Client: My target is a redoxin domain protein from Bacteroidales: MKEETDNRDTGFIVAVGDPAPDFQIHYQDGNTQSLKSLRGKVVLIQFAASWCKVCQDIMPLMEREFNLRYKSHPDFTLFAVCRGQTPEEVQQFAEKVKVTYPLTLDEDESIFRLYALAKAGVTRNVLIDKDGKIVYLTRLYNEQEFAQLNKTIDSLLQP

My starting design is an 84-residue minibinder: SIEDDLEALRMAKGNPHAALSWVEYLAYIGNDERVLEVIRRAIENGEAELFVEVVEAGFEYEEDEEAIERVRRLAERFGLKLKN

Where do they meet?

Consultant: The site includes the target's loop residues W51, K119, G121 and L140, helical K53 and V54, and strand residues R83 and R139. The binder covers it mainly with helix 2, helped by helices 1 and 4. Every structure and outcome here is a computational prediction, not an experimental measurement.

Client: The binder's loop residue E63 has no stable target contact. Does E63->Q make this a better binder?

Consultant: No, it's predicted to be about the same, so the parent sequence stays. Glutamine only grazes the target's N7, and the charge here seems to matter little.

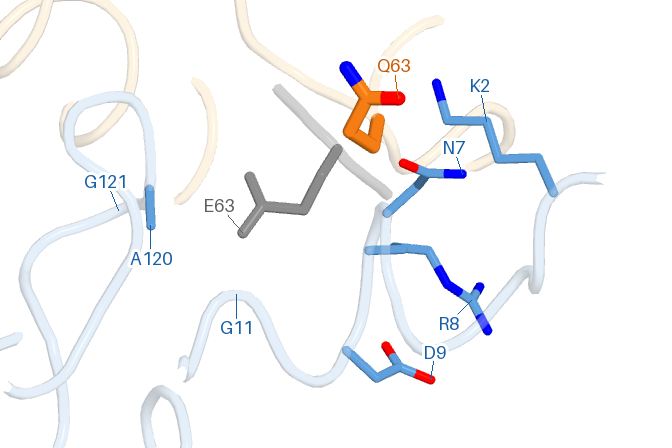
E63->Q near target N7, R8 and D9, with the old side chain gray, the new one orange and target residues blue. Throughout, dashed lines are the polar contacts of just the one model drawn; the text counts only contacts that most of the models share.

Client: L20, in helix 2, rests against the target's G121. Predict the effect of L20->Q on complex formation.

Consultant: It is predicted to be favored, and this becomes the parent sequence. Glutamine brushes target K119, G121 and R139, while binder H17 gains contact with K119. A polar side chain may suit these charged neighbors, though such light contacts explain little.

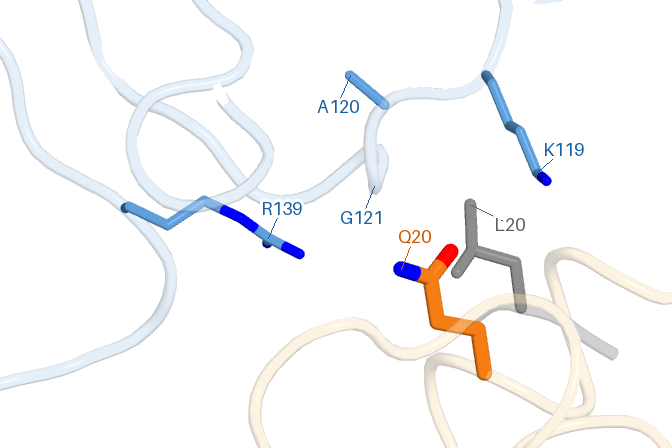
L20->Q beside target K119, G121 and R139.

Client: Binder W22, in helix 2, lies against target K53, and Y61, in helix 4, against K119. True or false: Q20->L + W22->F + Y61->R would boost affinity.

Consultant: True, predicted affinity goes up, and all three carry forward. The pose shifts: F22 has no lasting target contact, R61 stays on K119, and the restored leucine skims K119 through G121. Binder D4 gains a salt bridge to target K96, and binder D5 moves away from the like-charged target D57. The repositioning may help, but no single mutation can take credit.

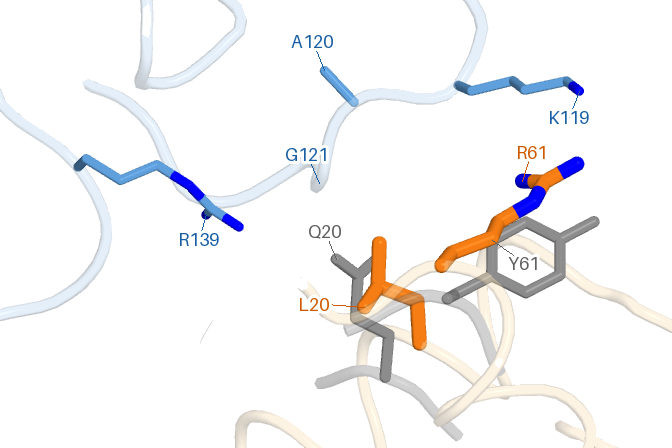
Q20->L and Y61->R beside target K119, A120 and G121.

Client: D5, in helix 1, now forms a salt bridge with target K53. Y25, in helix 2, contacts target K53 and V54. How does D5->Y + Y25->F + R61->E alter the interaction?

Consultant: It is predicted to be greatly diminished, with no reliable binding arrangement. Losing the salt bridge, removing the tyrosine hydroxyl or reversing the charge at 61 could each contribute.

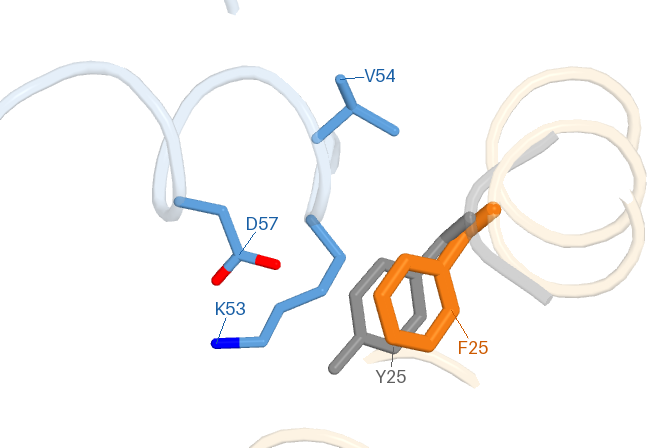
Y25->F near target K53, V54 and D57.

Client: A8, in helix 1, just reaches target K53. H17, in helix 2, contacts target W51 and hydrogen-bonds to R83. Evaluate the effect of A8->M + H17->N on affinity.

Consultant: Predicted affinity increases, giving a new parent sequence. Methionine lies across W51 and K53, plausibly covering surface that alanine cannot reach. Asparagine keeps histidine's contacts and adds a hydrogen bond to target E109, fitting for an amide that both donates and accepts. Either could drive the gain, which comes despite D5 losing its salt bridge.

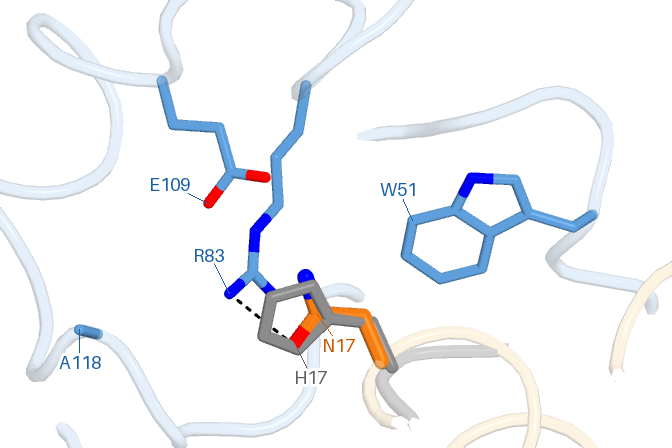
H17->N among target W51, R83 and E109.

Client: E24, in helix 2, makes a salt bridge with target R139 and touches L140. Y25 is still on the target's K53 and V54, and R61 on its K119, near the like-charged R83. Does E24->Q + Y25->L + R61->Y improve the binder?

Consultant: No, it's predicted to be far worse, and no convincing complex emerges. Neutralizing E24 sacrifices the charge pairing, and leucine lacks tyrosine's broad ring, but their effects can't be separated.

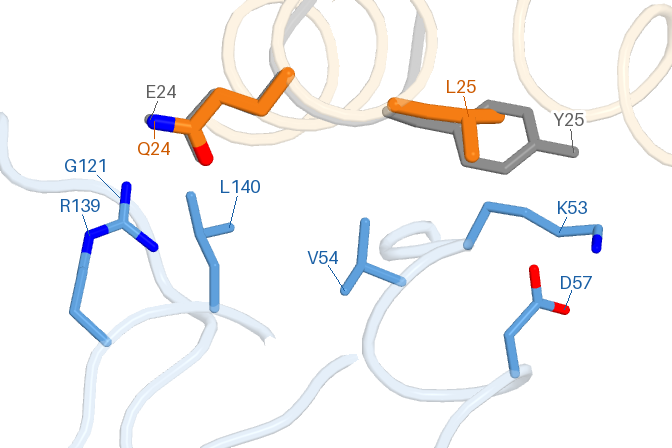
E24->Q and Y25->L, overlaid on the earlier pose, near target K53, V54, R139 and L140.

Client: D5 now only grazes target K53. What would D5->P do to complex formation?

Consultant: It is predicted to be disfavored. Proline sits against K53, and binder E3 gains contacts with target Q56 and K96, so the contacts don't explain the loss. Proline may strain helix 1, or the negative charge near K53 may be missed.

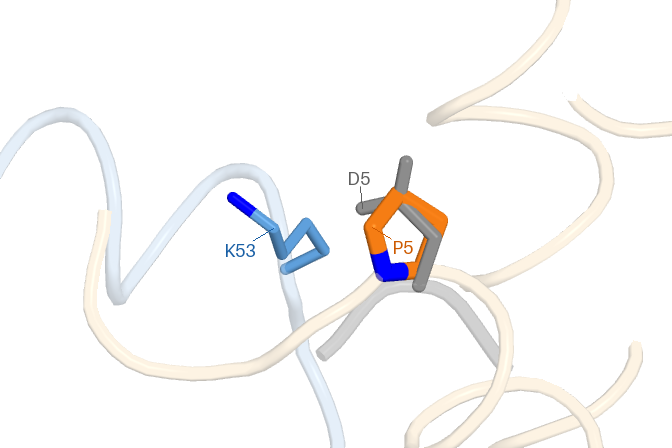
D5->P beside target K53.

Client: M8 contacts target W51 and K53, and A18, in helix 2, also meets W51. True or false: M8->F + A18->W would raise affinity.

Consultant: False; predicted affinity falls sharply. Both rings reach W51, but binder M11 loses target S50 and W51, and binder N17 no longer nestles against R83. Despite new contacts elsewhere, the added bulk probably disrupts the fit around W51.

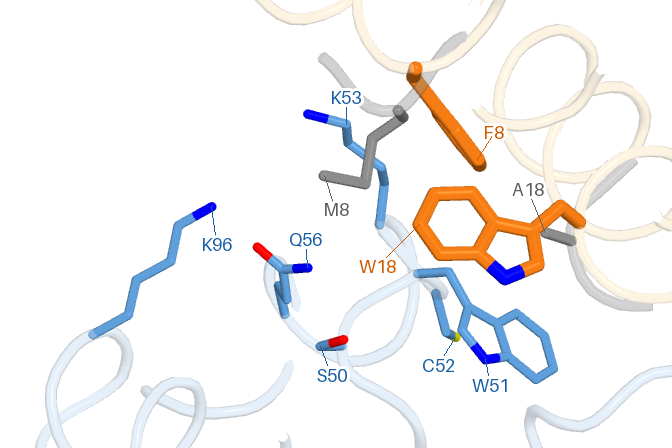
M8->F and A18->W around target S50, W51 and K53.

Client: N17 hydrogen-bonds to target R83 and E109, and Y25 and R61 sit as before. State how N17->W + Y25->Q + R61->W alters the interaction.

Consultant: It is greatly diminished in the prediction, which finds no dependable pose. Tryptophan probably cannot reproduce asparagine's hydrogen bonding, though losing the ring at 25 or enlarging 61 may matter too.

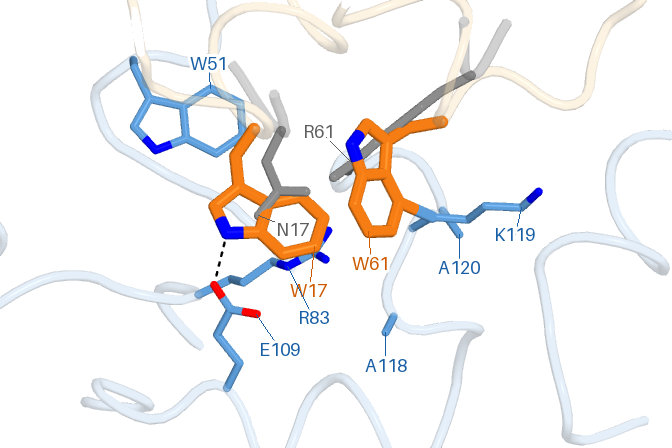
N17->W and R61->W near target W51, R83, E109 and K119.

Client: M11, in helix 1, contacts target S50 and W51, and E63 now hydrogen-bonds to target T10. Evaluate M11->L + E63->R.

Consultant: There is no discernible effect on predicted affinity, so neither is kept. Leucine loses S50 but holds W51, apparently the more useful contact. Arginine merely brushes the target's T10 and G11, again suggesting that position 63 is tolerant.

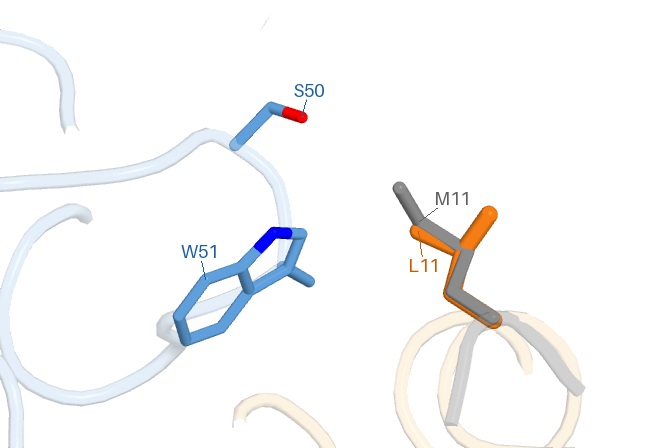
M11->L beside target S50 and W51.

Client: S21, in helix 2, sits against target W51. Does S21->R make a better binder?

Consultant: No, a much worse one is predicted, without a credible docking position. Serine probably occupies a space too tight for a long side chain, and the nearby target R83 and R139 could also repel arginine.

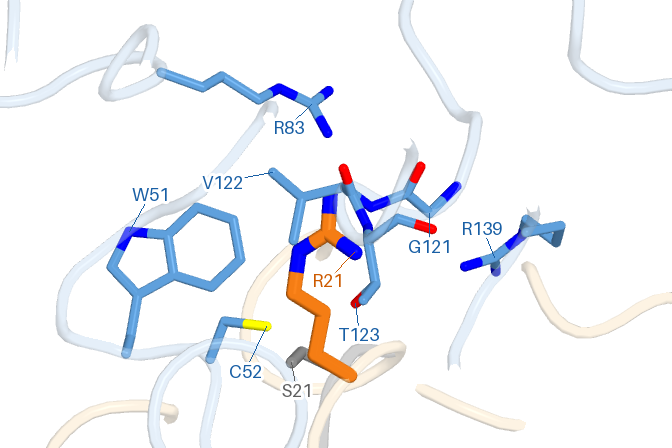
S21->R, overlaid on the earlier pose, near target W51, R83, V122 and R139.

Client: Y28, in helix 2, makes no consistent target contact. Predict the outcome of Y28->F.

Consultant: Complex formation is predicted to be essentially unaffected, and the parent sequence stands. Phenylalanine meets target V54 and Y141, but binder L20 loses G121, perhaps offsetting that gain.

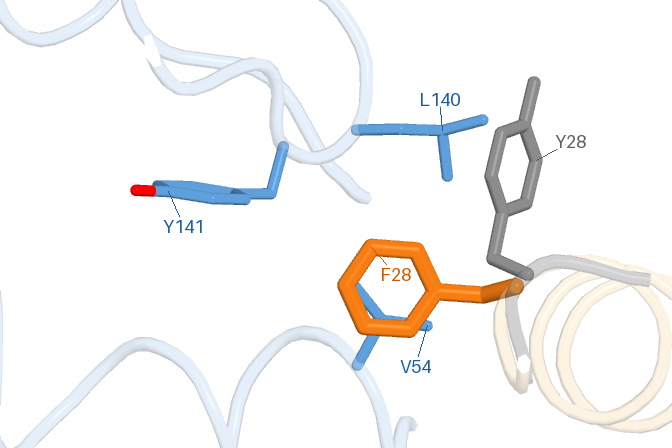
Y28->F near target V54, L140 and Y141.

Client: M8 lies on target W51 and K53, while the binder's loop residue K13 has no lasting contact. True or false: M8->F + K13->R would boost affinity.

Consultant: False; predicted affinity stays about level, so neither is adopted. R13 remains unengaged. F8 adds target C52 and Q56, while binder M11, N17 and L20 lose some contact. Since F8 is tolerated here, A18->W is the likelier cause of the earlier pair's drop.

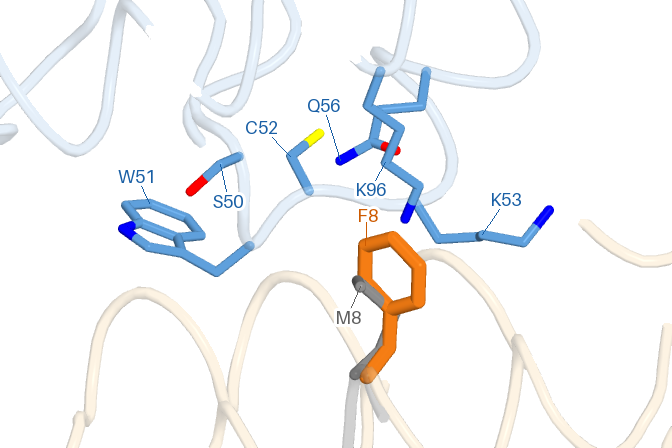
M8->F beside target W51, C52, K53 and Q56.

Client: M8 and A18 both touch target W51, and E24 pairs with R139. How does M8->Y + A18->D + E24->Y alter the interaction?

Consultant: It is predicted to be severely diminished, with no trustworthy pose. A charge pressed against W51 and a lost salt bridge are both plausible causes, though neither is isolated.

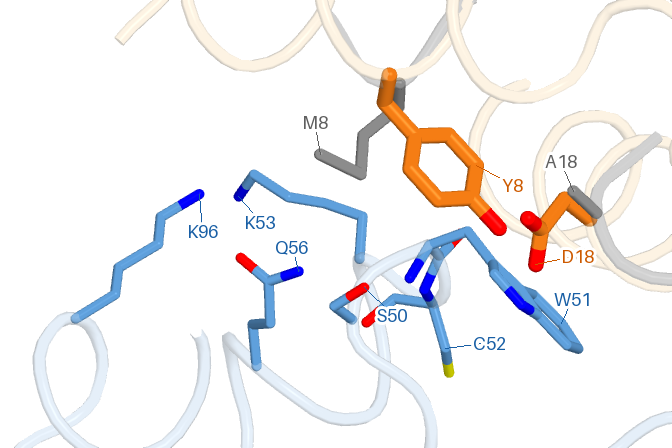
M8->Y and A18->D, overlaid on the earlier pose, near target W51 and K53.

Client: Returning to S21, against target W51, evaluate the effect of S21->Y on affinity.

Consultant: Predicted affinity decreases steeply, and the binder finds no well-defined placement. Neutral tyrosine fares as poorly as arginine, pointing to size as the shared problem.

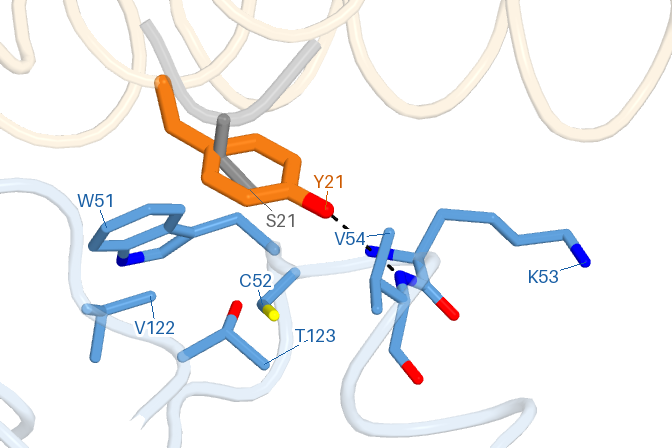
S21->Y near target W51, C52 and V122.

Client: Which candidate is best overall?

Consultant: The one carrying A8->M + H17->N + W22->F + Y61->R: SIEDDLEMLRMAKGNPNAALSFVEYLAYIGNDERVLEVIRRAIENGEAELFVEVVEAGFEREEDEEAIERVRRLAERFGLKLKN

It is predicted to bind far better than the starting design, with a confidently modelled interface.

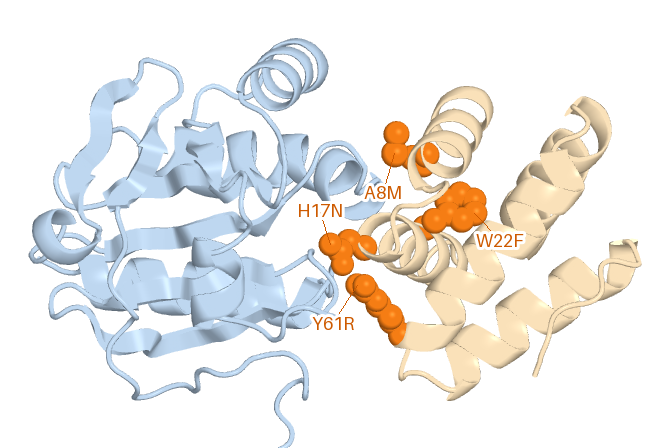
The final complex, with the target pale blue, the binder pale orange and side chains differing from the start as orange spheres.

Client: So what does this target want from a binder?

Consultant: The predictions favor a close fit around the target's W51: sizeable hydrophobic side chains at binder positions 8 and 11, and small ones at 18 and 21. They also favor a compact hydrogen-bonding residue at 17 for target R83 and E109, an acid at 24 for R139, and tyrosine at 25 over K53 and V54. Support for 17, 18, 24 and 25 comes only from combined mutations. Arginine at 61 is accommodated against target K119, while 13, 28 and 63 seem to tolerate the changes tried. Avoid bulk at 21 and probably 18, and proline at 5, and don't assume that more contacts mean stronger predicted binding.